# Fitting a minibinder to the strands of a dehydratase

An isoleucine juts from a strand of the 3-hydroxyacyl-[acyl-carrier-protein] dehydratase of Paenibacillus albiflavus, in a nonpolar patch bordered by charged side chains. A 94-residue minibinder modelled against this patch was edited in steps, each made on the best design so far, called the current lead. Every structure and binding effect described here was predicted by computation, not measured.

Target sequence: MGGSSLNNIDIRSVLRHRYPFLLIDRIVEHQYGEMVVAVKNVTNNEPWTTGHFPENPVYPGVFIFESMAQAGGILFYDFSQKDGSERPRFAWLAGAEKIKFLKPVVPGDILRIAANKDIMAGNVAKVSCTAYVDDQKVATARVLYVFE

Starting binder sequence: GKVEIEINAKGIKNQKDFEKELDKAIDENADKLPSPALRARARKEAIDFFKDIKRIAKKRGEPLAKLASPKLVLDIDADYDDDDLGGDGSFDLD

Predicted complex (target, then binder):
């Protein structure tokens, strides 16, 4: 677990996603193979705001889900490899279940996403993700990954 | 918290074979799964996960063993409660 040093990690060294599809901004807490907490800042100047919706921007549910899915993918990144040869892992989204959107998310909100491993075998894992704004649940999902 | 259940996956061809080995593993770990409800939940989660692995293997054109080694190590959160209620009931994708 890399405490305060996690705040300085370039997320692009951990995830393969890039603008405009890279949604996770920071890793706050990480225990390899067990849990991760990550942050997505929701802002007024993101590409989706012009279309969803011009008069009343609301962070799309599918982007809330993608934010949770990206966070869960970090769970199996091994920060203990210090030689700079580490590469972002490739993870297939093989499915999802129990997806719920509980509260709207708007510009100015900070999504805090907690992801916890539920079950795994080999390189296949099912991970429970919960997104919070101001310590209130705004979304949940269970995500099925295949890691390569 | 976490309960690690090891299942011998060698020779498992179908769900019925998996369930037989799973039931043996749950029985061997009964002290870590203290209630019938928790054992039933662990069983359901493992079976659903096995179905997911089979589906993935078929879709990718790969043998089942490639995605799961000859052993399946199931790491189940023994303290987990299935609580999916969190909001006021108002639900909107957008």
């Amino acid at each position: 677990m890399g405490g305060s040093s996690l705040n300085n990690i370039d997320i692009r060294s951990v995830l393969r996603h890039r603008y405009p599809f890279l949604l996770i901004d920071r890793i706050v807490e990480h225990q390899y193979g067990e849990m991760v907490v990550a942050v997505k800042n929701v802002t007024n100047n993101e590409p989706w705001t012009t279309g969803h919706f011009p008069e009343n921007p609301v962070y799309p549910g599918v982007f809330i889900f993608e934010s949770m899915a990206q966070a869960g993918g970090i769970l199996f990144y091994d920060f203990s490899q210090k030689d700079g040869s580490e590469r972002p892992r490739f993870a297939w989204l093989a499915g999802a279940e129990k997806i719920k959107f509980l509260k709207p998310v708007v510009p100015g909100d900070i999504l805090r996403i907690a992801a916890n491993k539920d079950i795994m075998a080999g390189n296949v894992a099912k991970v429970s993700c919960t997104a919070y704004v101001d310590d209130q649940k705004v979304a949940t999902a269970r995500v099925l990954y295949v890691f390569e | 918290g976490k309960v690690e259940i090891e299942i011998n996956a060698k020779g498992i061809k179908n769900q019925k074979d998996f369930e037989k080995e799973l039931d043996k593993a749950i029985d061997e770990n009964a002290d870590k799964l203290p209630s019938p409800a928790l054992r039933a939940r662990a069983r359901k989660e493992a079976i659903d996960f096995f179905k997911d692995i089979k589906r993935i293997a078929k879709k990718r054109g790969e043998p089942l063993a490639k995605l799961a080694s000859p052993k399946l190590v199931l790491d189940i959160d023994a303290d987990y409660d299935d609580d999916d209620l969190g909001g006021d009931g108002s639900f909107d994708l957008d």

At the start, the binder's helix 2 lay across the target's strands, its strand 2 ran beside that isoleucine, Ile119, and its tail reached target Phe101.

## Helix 2 and the binder's loops

Step 1 made two edits in helix 2, Glu45Phe and Ile56Val. Glu45 had formed a salt bridge with target Arg142, while Ile56 had rested against target Ala94, Leu144 and Val146. The variant was expected to be a weaker binder, so the starting design remained the current lead. Phe45 lay against Arg142 without pairing its charge, Val56 reached only Val146, and binder Lys2 lost its hydrogen bond to the backbone of target Lys117. Either the missing salt bridge or the thinner packing could have been responsible.

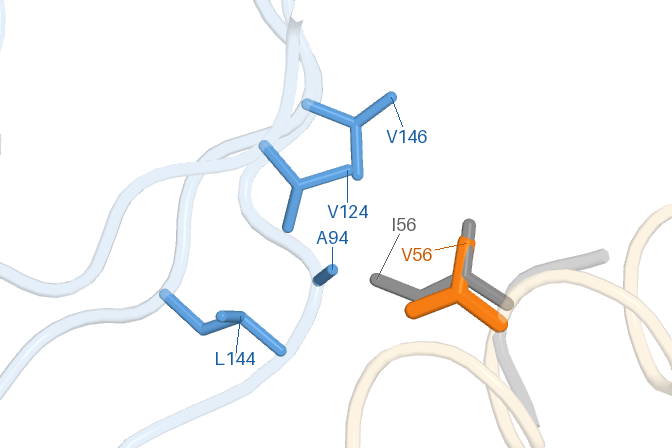
Ile56Val is shown with the old side chain in gray, the new one in orange, and target Ala94, Val124, Leu144 and Val146 in blue. Each close-up shows one of several predicted models, with close polar atoms joined by dashes; only those that persist from model to model count as bonds in the text.

Step 2 combined Arg55Trp in helix 2 with Gly87Ile in the tail. Arg55 had hydrogen-bonded to the backbone of target Ala94, and Gly87 had no regular partner. The prediction was for a weaker binder, and both edits were dropped. Trp55 only grazed Ala94, and Ile87 found nothing to hold. Binder Ile56 gained target Val124, but binder Phe49 lost target Leu144. The bulky tryptophan may have unsettled the helix, though a stiffer tail could also have mattered.

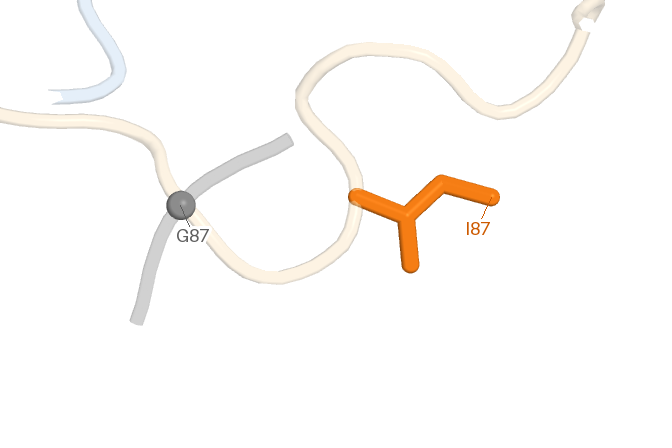
Gly87Ile is shown with the old binder laid onto the new pose and no target residue close enough to draw.

Step 3 tried Asp92Thr, at a tail position with no lasting target contact. Expected binding was about the same, and the edit was not kept. The threonine made no stable contact either, suggesting that the charge here mattered little.

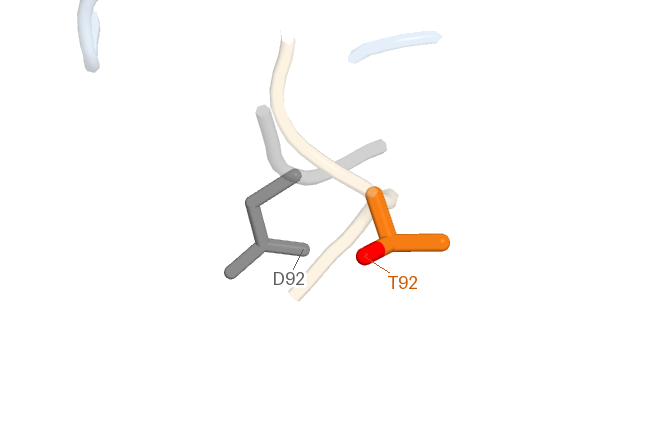
Asp92Thr is shown with no target residue within drawing range.

Step 4 paired Ser69Gly with Leu85Glu, at loop positions that had not consistently touched the target. This design was expected to be a stronger binder and became the current lead. Gly69 brushed target Gly122, Glu85 stayed free, and the pose shifted. Backbone hydrogen bonds now joined binder Leu67 to target Asn123 and binder Asp75 to target Met120, against which Asp75 also packed. Binder Lys2 and Arg55 lost their hydrogen bonds to the target, and binder Leu72 left target Ala121. Glycine's flexibility may have let the backbones meet, while glutamate suits a position in water, but neither edit was tested alone.

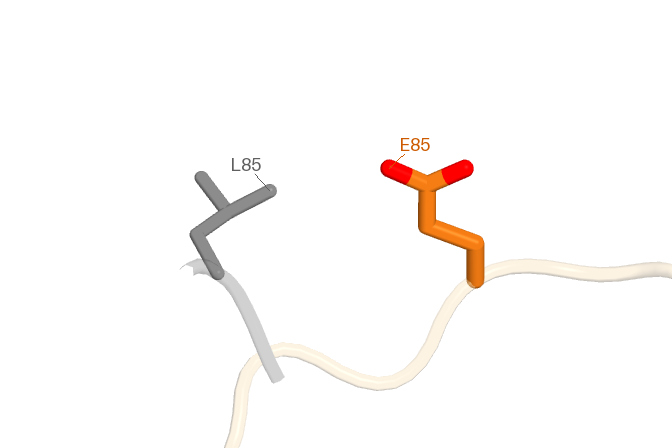
Leu85Glu is shown with the old binder overlaid on the new pose and no target residue near enough to appear.

Step 5 introduced Ala9Leu in a loop where the alanine had no steady hold on the target. A stronger binder was predicted, and Leu9 joined Gly69 and Glu85 in the current lead. The leucine only skimmed target Ala121, yet the pose moved again. Binder Leu72 gained target Ile119 as binder Ile76 lost it, Lys2 recovered its hydrogen bond, and Asp75 let go of target Met120. Binder Glu4 also approached the like-charged target Glu34. With so little direct contact, the leucine probably helped by changing how the binder sat.

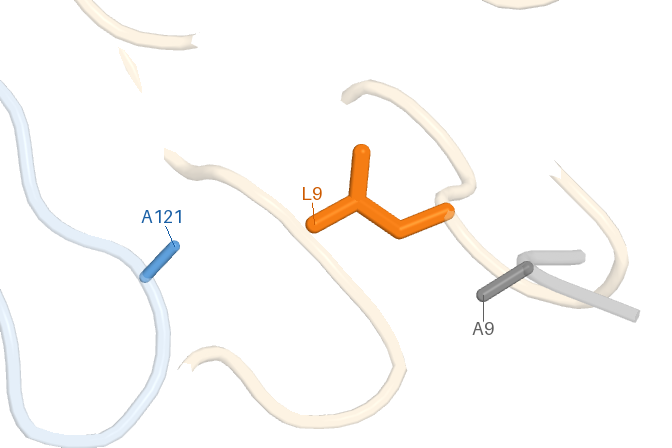
Ala9Leu is shown beside target Ala121.

## The aromatic contacts and the charged border

Step 6 made Phe49Trp and Phe91Ile. In helix 2, Phe49 had nestled among target Ile119, Met120, Ala121, Val124, Ala125, Lys126 and Leu144. In the tail, Phe91 had lain against target Phe101, Lys103 and Pro104. The result was expected to be a far weaker binder and was set aside. Trp49 retained only Ile119 and Ala121, Ile91 just reached target Ile99, and binder Ala68 lost its packing against Ala121. A new salt bridge from binder Glu4 to target Lys117 did not compensate. Tryptophan was plausibly too large for the patch, although the tail's losses may have contributed.

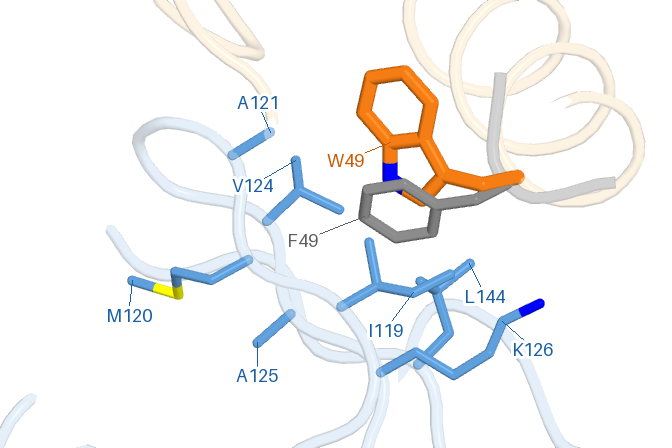
Phe49Trp is shown among target Ile119, Met120, Ala121, Val124, Ala125, Lys126 and Leu144.

Step 7 brought together Asp75Lys in strand 2 and Gly89Tyr in the tail. Asp75 had formed a salt bridge with target Lys117 and a backbone hydrogen bond with target Asp118, but sat near the negative target Glu34. Gly89 had no fixed partner. Predicted binding hardly changed, and the current lead stood. Lys75 paired with Glu34 and kept the backbone bond, Tyr89 grazed target Phe101, and binder Lys2 lost its hydrogen bond. These gains and losses may have roughly cancelled.

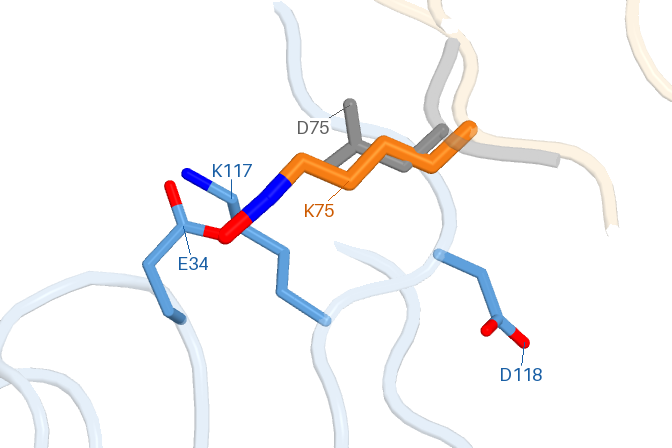
Asp75Lys is shown with target Glu34, Lys117 and Asp118.

Step 8 replaced the same aspartate through Asp75Gln and added Asp52Tyr in helix 2, where Asp52 had paired with target Lys126 and touched target Leu144. A much weaker binder was expected, and neither edit was kept. Gln75 hydrogen-bonded to Glu34 and held the Asp118 backbone, while Tyr52 stayed on Leu144 and bonded to the backbone of target Ala94. Both aspartates' salt bridges were gone, though binder Glu45 picked up Lys126. Binder Lys2 lost its hydrogen bond, and binder Ile56 lost Ala94 and Leu144. Crowding by the tyrosine and the loss of charge pairing were both plausible causes.

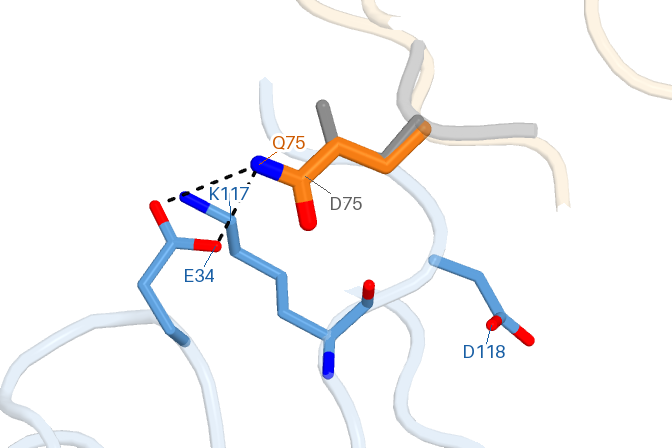
Asp75Gln is shown next to target Glu34, Lys117 and Asp118.

## The helices and the tail

Step 9 tested Ala68Ile in helix 3 with Leu72Ile in strand 2. Ala68 had touched target Ala121 and shared a backbone hydrogen bond with target Gly122, while Leu72 had leaned on target Ile119 and Ala121. The pair was expected to give a far weaker binder and was discarded. Both isoleucines preserved those contacts, and binder Arg55 even regained its bond to target Ala94, so the contacts did not explain the drop. Isoleucine branches close to the backbone and might have strained either position.

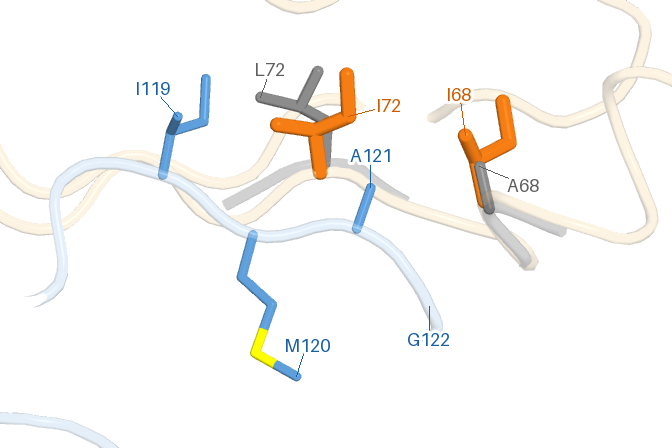
Leu72Ile and Ala68Ile are shown with target Ile119, Met120, Ala121 and Gly122.

In step 10, Asp52Asn neutralized the residue that had met target Lys126 and Leu144, and Ser90Lys changed a tail residue with no regular contact. The variant was expected to bind about as well as the current lead, which stayed in place. Asn52 kept Leu144 but lost the salt bridge, Lys90 remained free, and binder Ile56 lost target Ala94 and Leu144. Those losses had also occurred in step 8, so by themselves they probably did not account for that large decline.

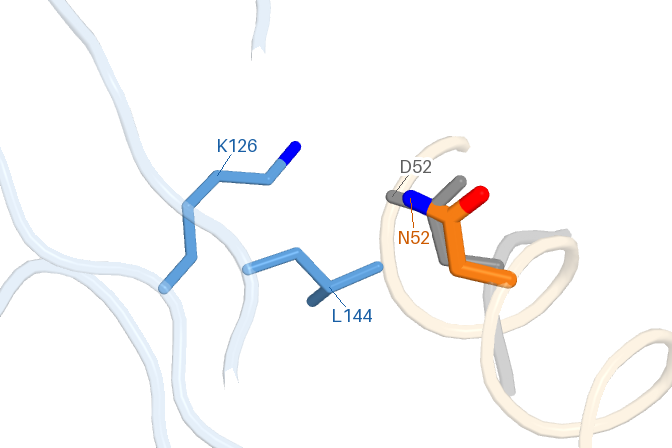
Asp52Asn is shown beside target Lys126 and Leu144.

Step 11 made Ala68Trp alone, replacing the small side chain next to target Ala121 and Gly122. The prediction pointed to a weaker binder, so alanine stayed. Trp68 kept both the packing and the backbone bond, leaving no lost contact to blame. A large side chain may simply have fitted poorly where the backbones came so close, a reading also compatible with step 9.

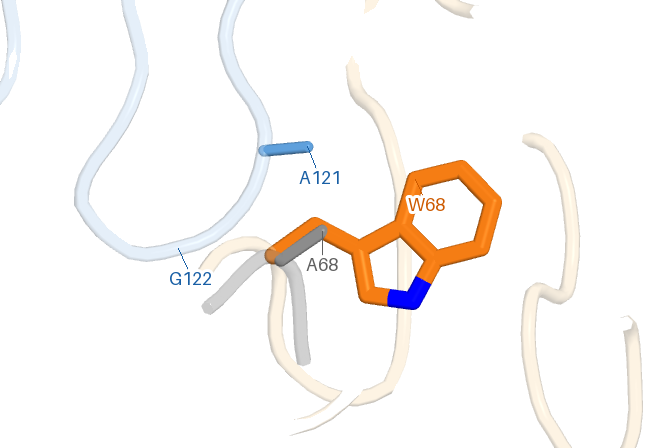
Ala68Trp is shown against target Ala121 and Gly122.

Step 12 tried Gly89Tyr by itself, at the tail glycine that lacked a steady partner. Expected binding was essentially unchanged, and the edit was left out. This time Tyr89 settled against target Leu102. The benefit may have been offset by the cost of ordering a flexible loop.

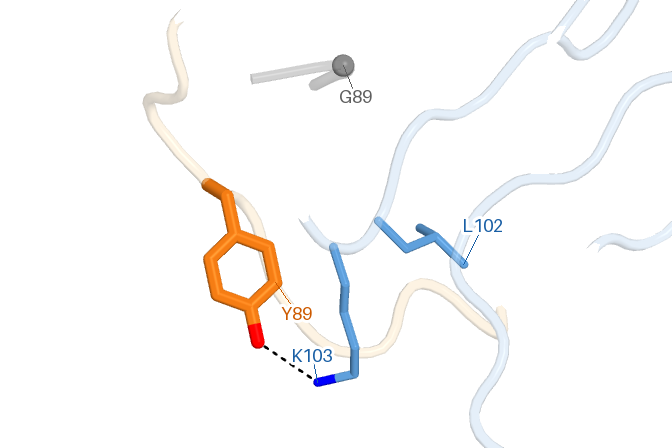
Gly89Tyr is shown near target Leu102 and Lys103, with the old binder laid onto the new pose.

## Along strand 2

Step 13 combined Pro70Asp with Asp75Lys. Pro70, in the loop before strand 2, had no persistent target contact, while Asp75 still paired with target Lys117 near target Glu34. The design was expected to be a stronger binder, and both edits entered the current lead. Lys75 again bridged to Glu34 and kept its backbone bond with target Asp118, while Asp70 found no partner. Binder Lys2 lost its hydrogen bond, and binder Ile56 lost target Ala94. Because Asp75Lys had brought no gain in step 7, the new salt bridge was unlikely to be the whole reason. Replacing proline may have relaxed the loop, helping alone or together with the lysine.

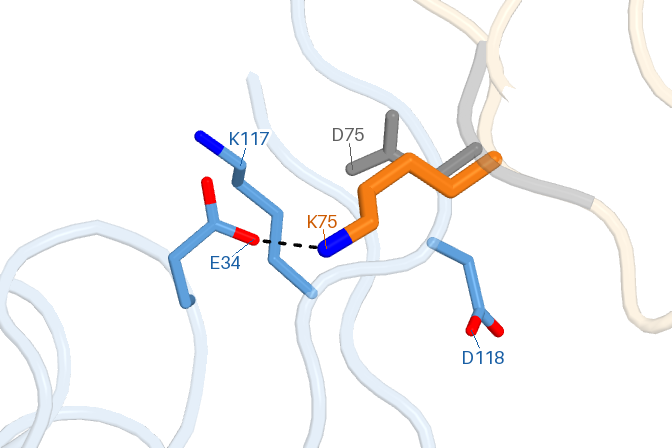
Asp75Lys is shown alongside target Glu34, Lys117 and Asp118.

Step 14 made Phe49Arg and Leu72Phe. Both old residues had touched target Ile119 and Ala121, with Phe49 extending across the patch to target Leu144. A far weaker binder was predicted, and the edits were dropped. The variant could not be placed reliably on the target, so its contacts were unknown. Burying arginine's charge on a nonpolar surface was a likely problem, though the larger Phe72 could also have interfered.

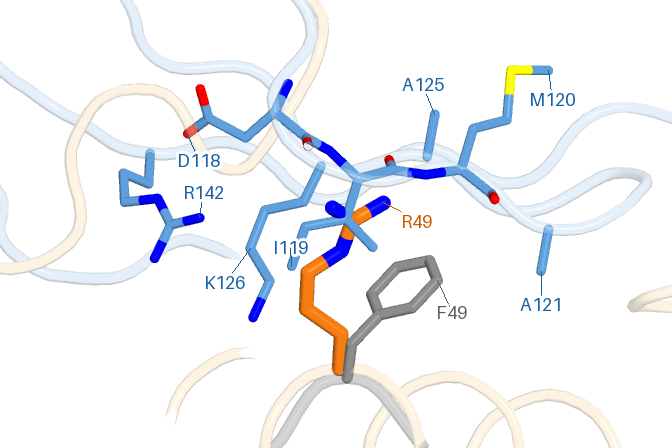
Phe49Arg is shown with the variant laid onto the earlier design's pose, among target Asp118, Ile119, Met120, Ala121, Ala125, Lys126 and Arg142.

Step 15 paired Leu74His with Phe91Leu. Leu74 had rested on target Ile119, and Phe91 on target Phe101, Lys103 and Pro104. The variant was expected to be a comparable binder, and the current lead was retained. His74 still met Ile119, but Leu91 had no lasting contact, and binder Asp94 lost a backbone hydrogen bond with target His52. This suggested that those tail contacts contributed little, and indirectly made Phe49Trp the likelier cause of the decline in step 6.

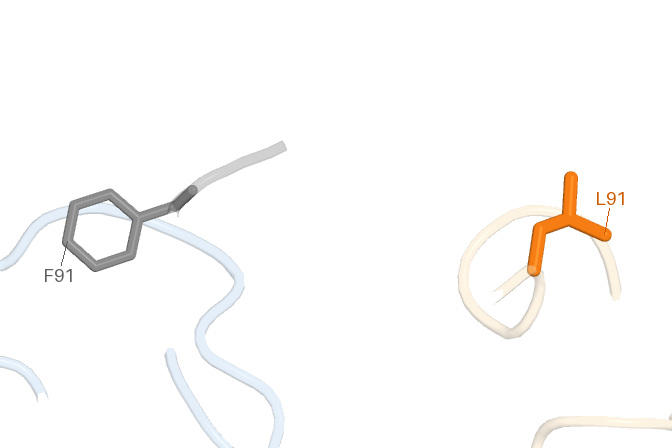
Phe91Leu is shown with the old binder laid onto the new pose and no target residue close enough to draw.

## The whole interface

The best design came from step 13 and carried Ala9Leu, Ser69Gly, Pro70Asp, Asp75Lys and Leu85Glu. It was expected to be a far stronger binder than the start, and its interface was predicted with confidence.

Final binder sequence: GKVEIEINLKGIKNQKDFEKELDKAIDENADKLPSPALRARARKEAIDFFKDIKRIAKKRGEPLAKLAGDKLVLKIDADYDDDDEGGDGSFDLD

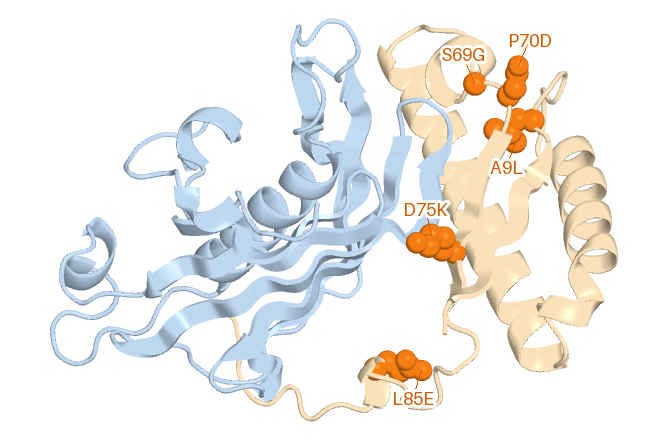
The final complex is shown with the target in pale blue, the binder in pale orange, and the side chains that differ from the start as orange spheres.

The predictions favored phenylalanine at binder position 49, spanning the target patch from Ile119 to Leu144, with isoleucine at 56, a small alanine at 68 and leucine at 72. Some of these preferences rested only on paired edits. Beside this core, the backbones of binder Leu67, Ala68, Val73 and Lys75 hydrogen-bonded to target Asn123, Gly122, Met120 and Asp118, respectively. The favored loops carried Leu9, Gly69, Asp70 and Glu85, which hardly touched the target and probably acted indirectly, where they acted at all.

At the border, the favored design paired binder Glu45, Asp52 and Lys75 with target Arg142, Lys126 and Glu34, although asparagine was tolerated at 52. Histidine at 74 and several edits at tail positions 89 to 92 made little predicted difference. The changes to avoid, as far as the predictions could separate them, were added bulk or charge at 49, large side chains at 68, and combinations that reshaped Leu72 or put aromatic rings in place of the charged residues at 45, 52 or 55.